User: What is the target, and where does the binder sit on it?

Expert: The target is a thioredoxin from Actinomycetota, a small redox protein. The binder is a nanobody that covers an exposed tryptophan, the cysteine next to it and several nearby loops. All structures and effects here come from computational prediction at the interface, not from measurement.

User: These are the sequences, each numbered sequentially along its chain.

Target: MIELDAGTFEAAISDGPLLVDFWAPWCRPCKALEPILAELEATVPVAKLNVDDHPGLAARFDVLSIPTVTLFANGEPVSSLLGIRPKAHFTDWLTEVLPAAQVDADS

Starting nanobody: QVQLQESGGGLVQPGGSLRLSCAASGSRFIVIRMGWYRQDPGKGRELVALILSDGSTRYAGSVKGRFTISRDNAKNTVYLEMSSLKPEDTAVYYCNAYPRVDTIPTLQFWGQGTQVTVSS

Modelled complex:
């Protein structure tokens, strides 16, 4: 799971569907979410952004609380889940939102 | 609802000192983490210092050794003692807090900011 910073963030969200986990080291629910997100990496790439180090990026995407997991596609946020959730909630969410996020321009 | 009120900013000469305060108020809560960020016009906010409820701290490299963060848990107040101030420390300083509430996700709060200007 890649940790993003201000220099890598734009390229990462532009390459295709990406889950970004907005987190902090002192946030116990954020740490509890990590194993769930590791399992989701089989379905979609997952990266992390430390909100203590990057408050501007958190603010740009309206991250008012942590943990927040946002699905990005083509440089734009598609949908977010707030707080710790069971894996099944994440997989149901991705089933609903990921097909729209993977719209290809190829033919 | 948590509200943060900063105070202590102002104009100071290079080499001078200031003490910033940030008082947290609102419903009954325990603040997990408080911190200070600063922002130049046209730039993003950058971390200055953090303090956790257990007293552990973190500082940006540019202020280490010159700034000291502390907290008074009885008053729900965090302080930033700034010494050996330089013109590059000129910025709006913002207080930020994550209170511990029994709800998830953990919400963050920002103050309105206080101006620190270091010039001769």
């Amino acid at each position: 799971m890649i940790e993003l910073d201000a220099g890598t963030f734009e390229a990462a969200i532009s390459d295709g569907p990406l889950l970004v986990d907005f987190w902090a080291p002192w946030c116990r629910p954020c740490k509890a979410l990590e194993p769930i997100l590791a399992e989701l990496e089989a379905t979609v790439p997952v990266a992390k952004l430390n909100v203590d180090d990057h408050p501007g990026l958190a603010a740009r995407f309206d991250v008012l609380s942590i943990p927040t997991v946002t699905l990005f596609a083509n440089g734009e946020p598609v949908s977010s889940l707030l707080g710790i959730r069971p894996k099944a909630h994440f997989t149901d969410w991705l089933t609903e939102v990921l097909p729209a996020a993977q719209v290809d321009a190829d033919s | 609802q948590v509200q943060l009120q900063e105070s202590g900013g102002g104009l100071v000469q290079p080499g001078g000192s200031l003490r910033l305060s940030c008082a947290a108020s609102g419903s009954r809560f325990i603040v997990i983490r408080m911190g200070w960020y600063r922002q130049d016009p046209g730039k993003g906010r950058e971390l200055v210092a953090l303090i956790l409820s257990d007293g552990s701290t973190r500082y940006a490299g540019s202020v280490k050794g010159r700034f000291t963060i502390s907290r008074d848990n009885a008053k729900n107040t965090v302080y930033l003692e700034m010494s050996s101030l330089k013109p590059e420390d000129t910025a709006v300083y913002y207080c930020n807090a994550y209170p511990r509430v029994d709800t998830i996700p953990t919400l963050q709060f920002w103050g309105q900011g206080t101006q620190v200007t270091v010039s001769s």

Up, down or flat: how do the nanobody substitutions proline 105 to methionine and threonine 106 to isoleucine affect binding?

Expert: Up, by prediction, so this mutant becomes the parent sequence. Both positions lie in CDR3. Met105 touches the target's Ser65 and Leu82, as proline does. Ile106 keeps threonine's backbone hydrogen bond to target Ile66 and adds packing against Trp26, Cys27 and Pro29. A nonpolar side chain plausibly suits that hydrophobic patch, though neither substitution can be credited alone.

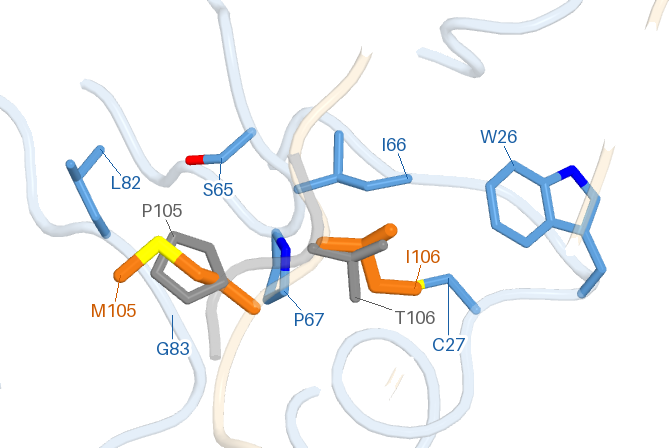
Threonine 106 to isoleucine and proline 105 to methionine, with old side chains gray, new ones orange, and target residues including Trp26, Ser65 and Leu82 blue. Dashes in these pictures mark polar contacts in a single prediction; the text counts only contacts that most of the models share.

User: Is a mutant with leucine 50 to phenylalanine and isoleucine 106 to threonine worse than the parent sequence?

Expert: Yes, it is predicted to be worse. Phe50, in CDR2, lies against target Asp52 just as leucine does. Thr106 holds the backbone bond and touches target Trp26 and Ile66, but gives up Cys27 and Pro29. The nanobody's framework Trp110 also leaves target Pro55. Reduced hydrophobic contact may explain the decline.

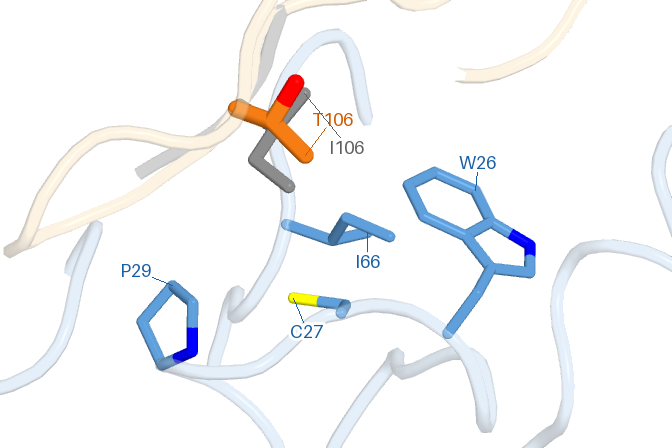
Isoleucine 106 to threonine beside target Trp26, Cys27, Pro29 and Ile66.

User: How is binding affected by isoleucine 104 to glycine?

Expert: Negatively, in the model. In the parent sequence, this CDR3 isoleucine rests on target Gly83 and Ile84 and forms a backbone hydrogen bond with Ile84. Glycine preserves the bond but has no side chain to pack, which suggests the packing matters in its own right.

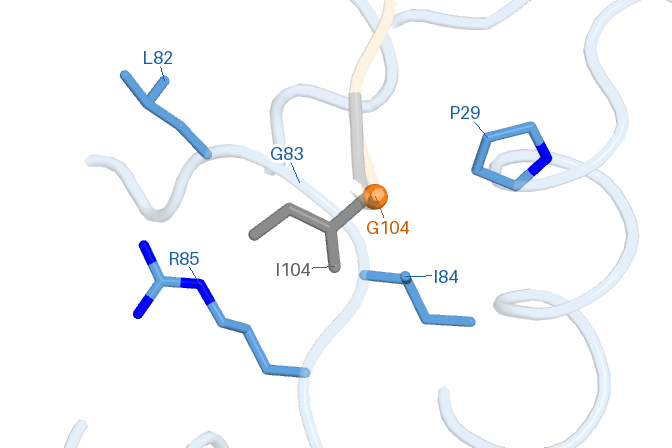
Isoleucine 104 to glycine near target Gly83 and Ile84.

User: With tyrosine 98 to alanine and isoleucine 104 to tyrosine, should we expect improvement?

Expert: No, expect a large decline. Tyr98, in CDR3, spans target Trp26 and Ile66, whereas alanine reaches only Trp26. Tyr104 retains its contacts with target Ile84 but misses Gly83. The nanobody's Ile32 also loses Trp26, Met105 loses Ser65, and framework Tyr37 loses its hydrogen bond to the Asp52 backbone. Either substitution could be behind this wider loosening.

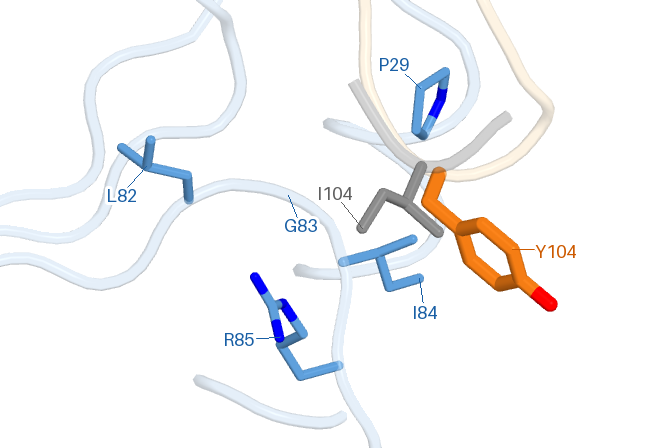
Isoleucine 104 to tyrosine near target Gly83, Ile84 and Arg85.

User: True or false: with tyrosine 98 to isoleucine and threonine 103 to methionine, the nanobody no longer binds as well as the parent sequence.

Expert: True, predicted binding is far worse. In the parent sequence, Tyr98 meets target Trp26 and Ile66, while Thr103 in CDR3 only grazes Pro29. The mutant cannot be placed reliably on the target, so there are no new contacts to explain the drop.

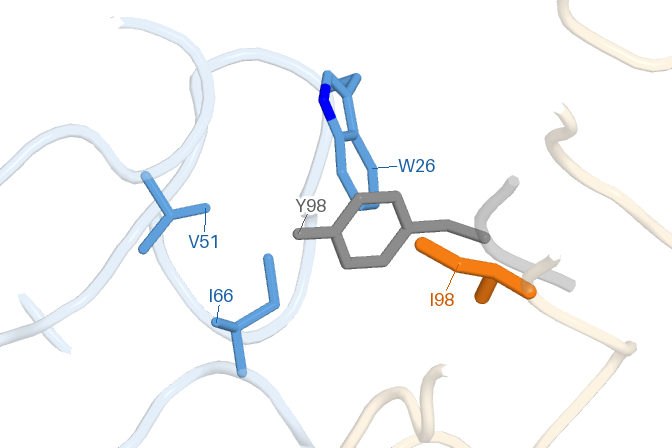
Tyrosine 98 to isoleucine with target Trp26, Val51 and Ile66.

User: Does leucine 52 to tyrosine make it a weaker binder?

Expert: Yes, much weaker by prediction. Both side chains at this CDR2 position lean on target Trp26, so the contacts don't explain the loss. Perhaps the larger, rigid ring fits poorly beside the tryptophan.

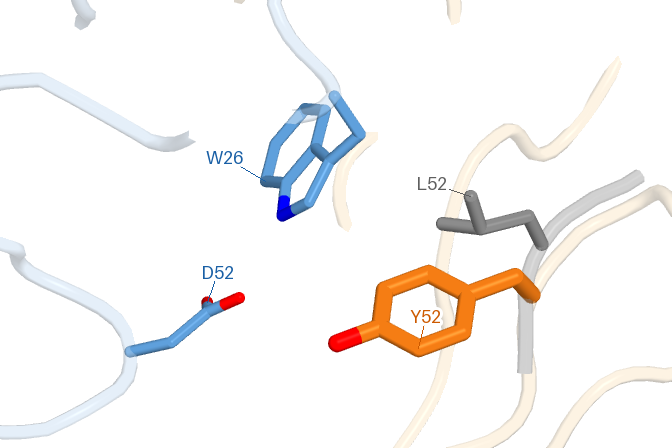
Leucine 52 to tyrosine beside target Trp26 and Asp52.

User: Up, down or flat for arginine 33 to tyrosine?

Expert: Sharply down, as computed. Arg33, in CDR1, both packs against target Trp26 and forms a salt bridge with Asp52. Tyrosine could offer packing but has no positive charge, which may be why no dependable binding pose emerges.

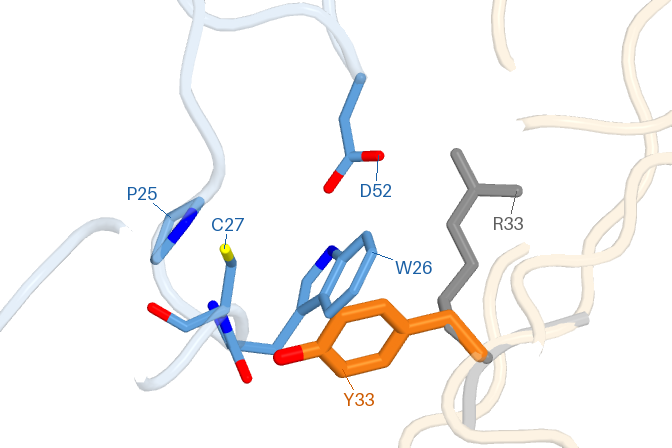
Arginine 33 to tyrosine, laid onto the parent sequence's pose, with target Trp26 and Asp52.

User: Is the mutant with tyrosine 98 to serine and isoleucine 104 to phenylalanine worse than the parent sequence?

Expert: Yes, worse in the prediction. Ser98 keeps target Trp26 but loses Ile66, and Phe104, like tyrosine there, keeps Ile84 but loses Gly83. The nanobody's Ile32 leaves Trp26, Gln108 loses its hydrogen bond to the Val63 backbone, and Tyr37 trades its bond to the Asp52 backbone for another with that residue. Rings may fit position 104 poorly, but both such mutants also alter position 98.

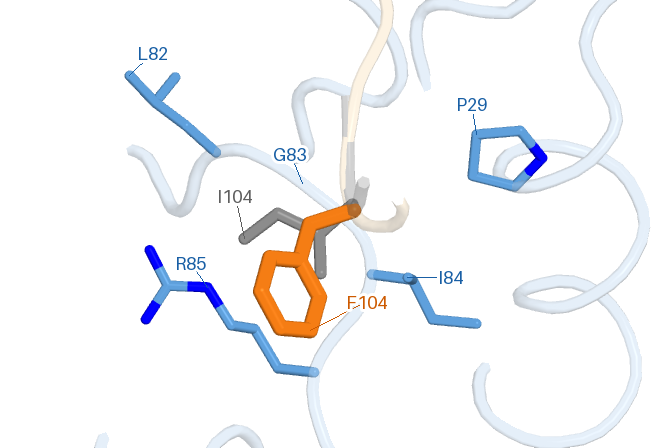
Isoleucine 104 to phenylalanine near target Gly83 and Ile84.

User: How is binding affected by arginine 33 to aspartate?

Expert: Very negatively, according to the model, which finds no trustworthy pose. Aspartate is short for packing on target Trp26, and it replaces the salt bridge partner of Asp52 with a like charge that probably repels it.

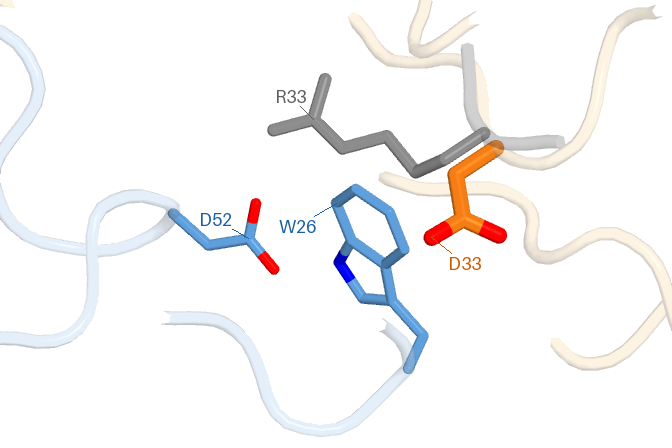
Arginine 33 to aspartate, overlaid on the parent sequence's pose, with target Trp26 and Asp52.

User: If we introduce leucine 50 to serine and isoleucine 106 to phenylalanine, should the binder improve?

Expert: No, expect no meaningful change, so the parent sequence stays. Ser50 loses steady contact with target Asp52, while Phe106 reproduces isoleucine's contacts. Elsewhere, the nanobody gains contact with target Val51 and Leu64, but Met105 loses Ser65 and Gln108 loses its Val63 bond. Position 106 seems to accept a larger hydrophobic group, although opposing effects could be cancelling.

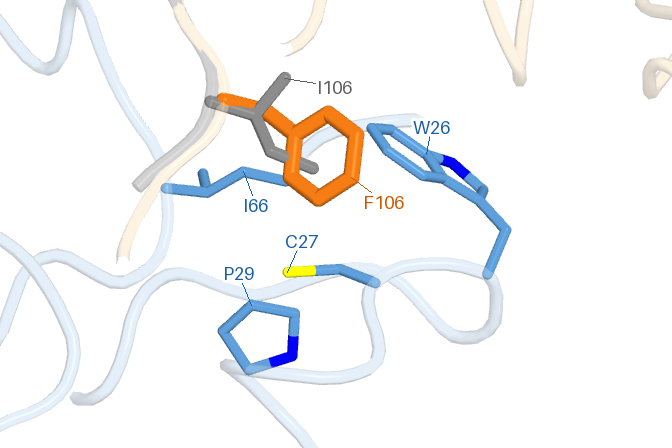
Isoleucine 106 to phenylalanine against target Trp26, Cys27, Pro29 and Ile66.

User: True or false: with threonine 103 to glutamate and leucine 107 to arginine, it no longer binds as well.

Expert: False; it is predicted to bind better, and both substitutions enter the parent sequence. Where threonine brushes target Pro29, Glu103 also brushes Arg28 and Ile84. In the same loop, position 107 shifts its packing from target Ser65 to Leu64. Glutamate near Arg28 might be electrostatically favorable, but no salt bridge appears and the two effects cannot be separated.

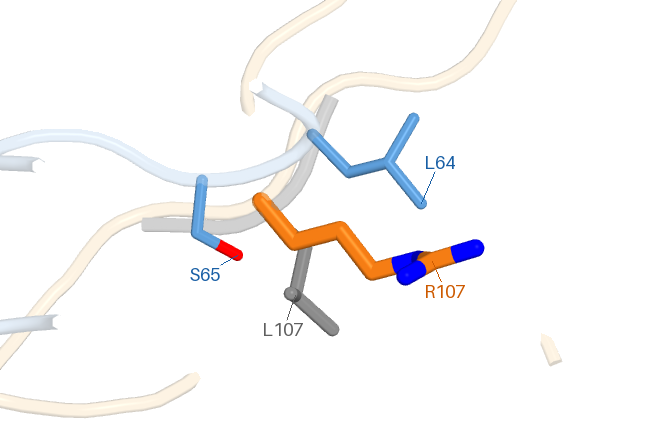
Leucine 107 to arginine beside target Leu64 and Ser65.

User: Does proline 99 to alanine make it a weaker binder?

Expert: No, a stronger one by prediction, and Ala99 is carried forward. Neither residue touches the target steadily. However, the nanobody's Tyr98 now reaches target Val51 and Met105 reaches Gly83, while Arg107 leaves Leu64. Proline restricts the backbone, so removing it may let CDR3 settle more favorably.

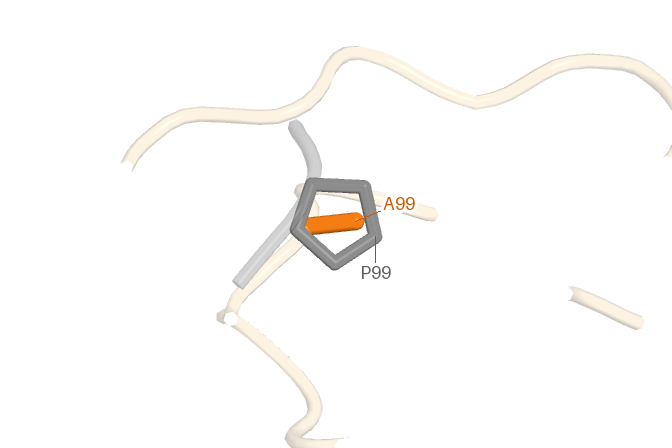
Proline 99 to alanine, with no target residue close enough to draw.

User: Up, down or flat for isoleucine 32 to valine with glutamine 108 to leucine?

Expert: Flat, as modelled, so neither is kept. Val32, in CDR1, is smaller but still meets target Trp26. Leu108, in CDR3, keeps the packing and backbone bond with target Leu64, but cannot make glutamine's hydrogen bond to the Val63 backbone.

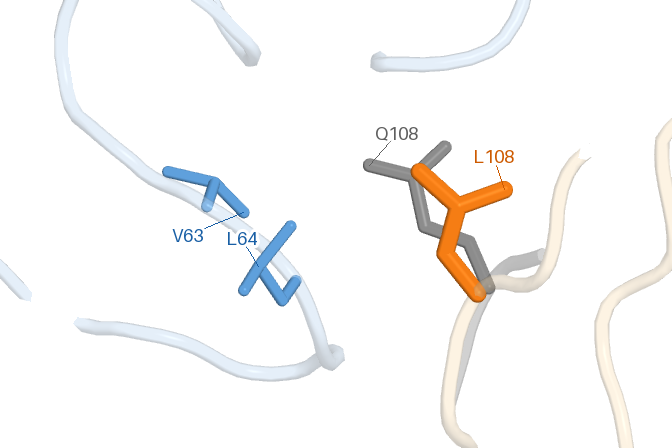
Glutamine 108 to leucine near target Val63 and Leu64.

User: Is glutamine 108 to leucine alone worse than the parent sequence?

Expert: No, they are predicted to be comparable, and glutamine stays. Again the bond to target Val63 goes while the Leu64 contacts persist. That bond appears dispensable, or leucine's packing makes up for it. The match with the preceding mutant also suggests that valine at 32 changes little.

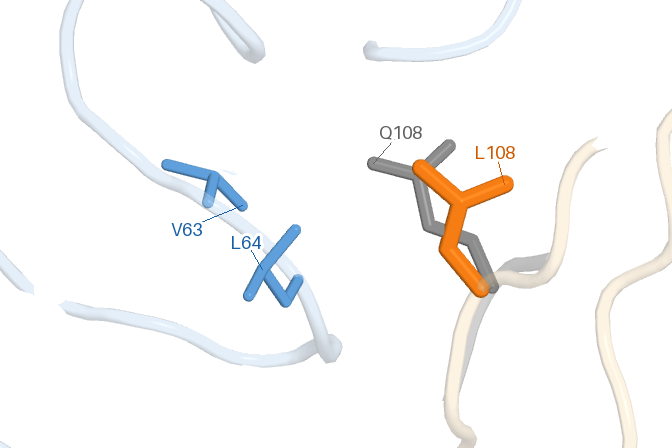
Glutamine 108 to leucine on its own, with target Val63 and Leu64.

User: How is binding affected by arginine 33 to lysine?

Expert: Negatively, in the prediction, though less severely than with tyrosine or aspartate. Lysine keeps both the Trp26 packing and the Asp52 salt bridge on the target, so the contacts don't account for the decline. Arginine's flat guanidinium group may fit this parent sequence's interface better.

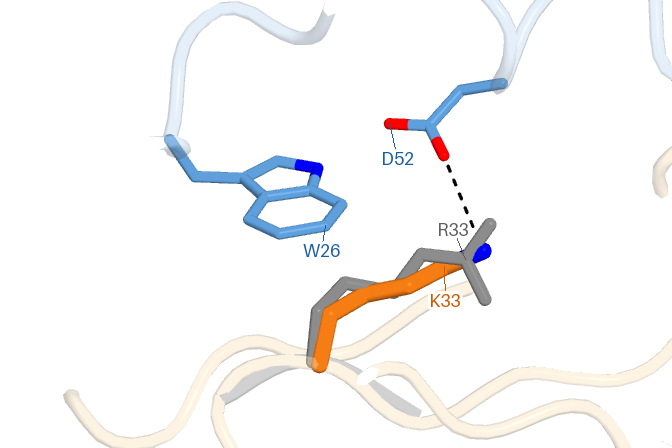
Arginine 33 to lysine with target Trp26 and Asp52.

User: If we combine arginine 33 to lysine with tyrosine 98 to glycine, should we expect improvement?

Expert: No, expect about the same binding as the parent sequence, which is retained. Lys33 again holds target Trp26 and Asp52. Gly98 only skims Trp26 and loses tyrosine's contacts with Val51 and Ile66. The nanobody's Tyr37 switches its bond with Asp52, Gln108 loses its Val63 bond, and Trp110 leaves Pro55. These losses don't explain why the pair fares better than lysine alone, but Tyr98 is evidently not essential in every context.

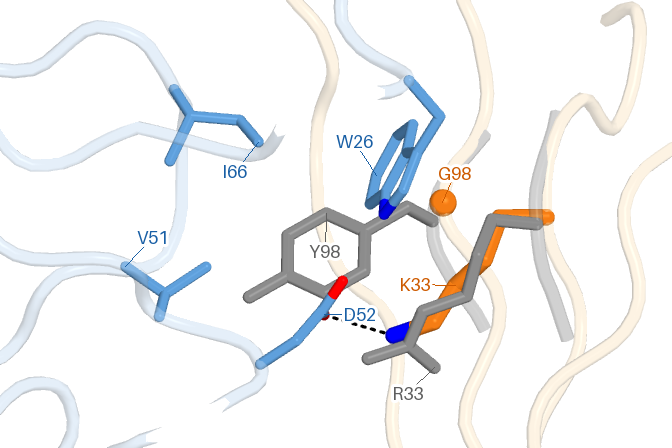
Arginine 33 to lysine and tyrosine 98 to glycine with target Trp26, Val51, Asp52 and Ile66.

User: Which design comes out best overall?

Expert: The one carrying Ala99, Glu103, Met105, Ile106 and Arg107, all in CDR3. It is predicted to bind far better than the starting nanobody, with a confidently modelled interface.

Its sequence is: QVQLQESGGGLVQPGGSLRLSCAASGSRFIVIRMGWYRQDPGKGRELVALILSDGSTRYAGSVKGRFTISRDNAKNTVYLEMSSLKPEDTAVYYCNAYARVDEIMIRQFWGQGTQVTVSS

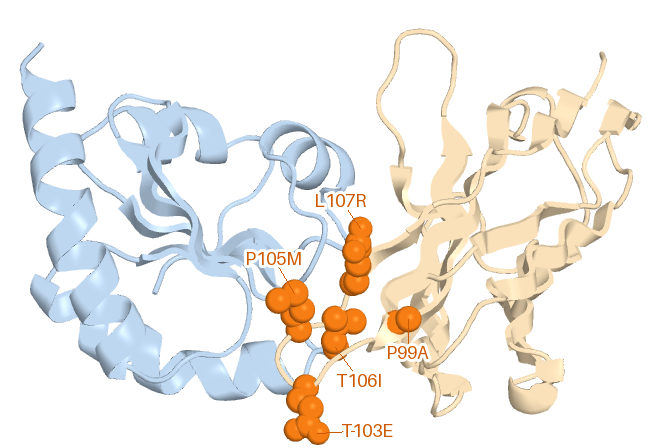
The final complex, with the target pale blue, the nanobody pale orange, and side chains that differ from the start as orange spheres.

User: What does this target want from a binder?

Expert: The predictions favor surrounding target Trp26 with the binder's Ile32, Arg33, Leu52, Tyr98 and Ile106. Position 33 does best with a positive side chain that also pairs with target Asp52, preferably arginine. Position 106 appears to suit a sizeable hydrophobic residue covering Trp26, Cys27 and Pro29, and position 104 suits isoleucine over Gly83 and Ile84.

The favored design also has backbone hydrogen bonds from CDR3 positions 104, 106 and 108 to target Ile84, Ile66 and Leu64. Around them, the binder's Met105 covers Leu82, Arg58 pairs with Asp53, and Tyr37 and Trp110 rest on Pro55. Alanine is preferred to proline at 99, while 108 accepts glutamine or leucine.

The predictions argue against tyrosine or aspartate at 33, tyrosine at 52 and glycine at 104. Rings at 104 and replacements for Tyr98 call for caution, though that evidence comes only from paired substitutions.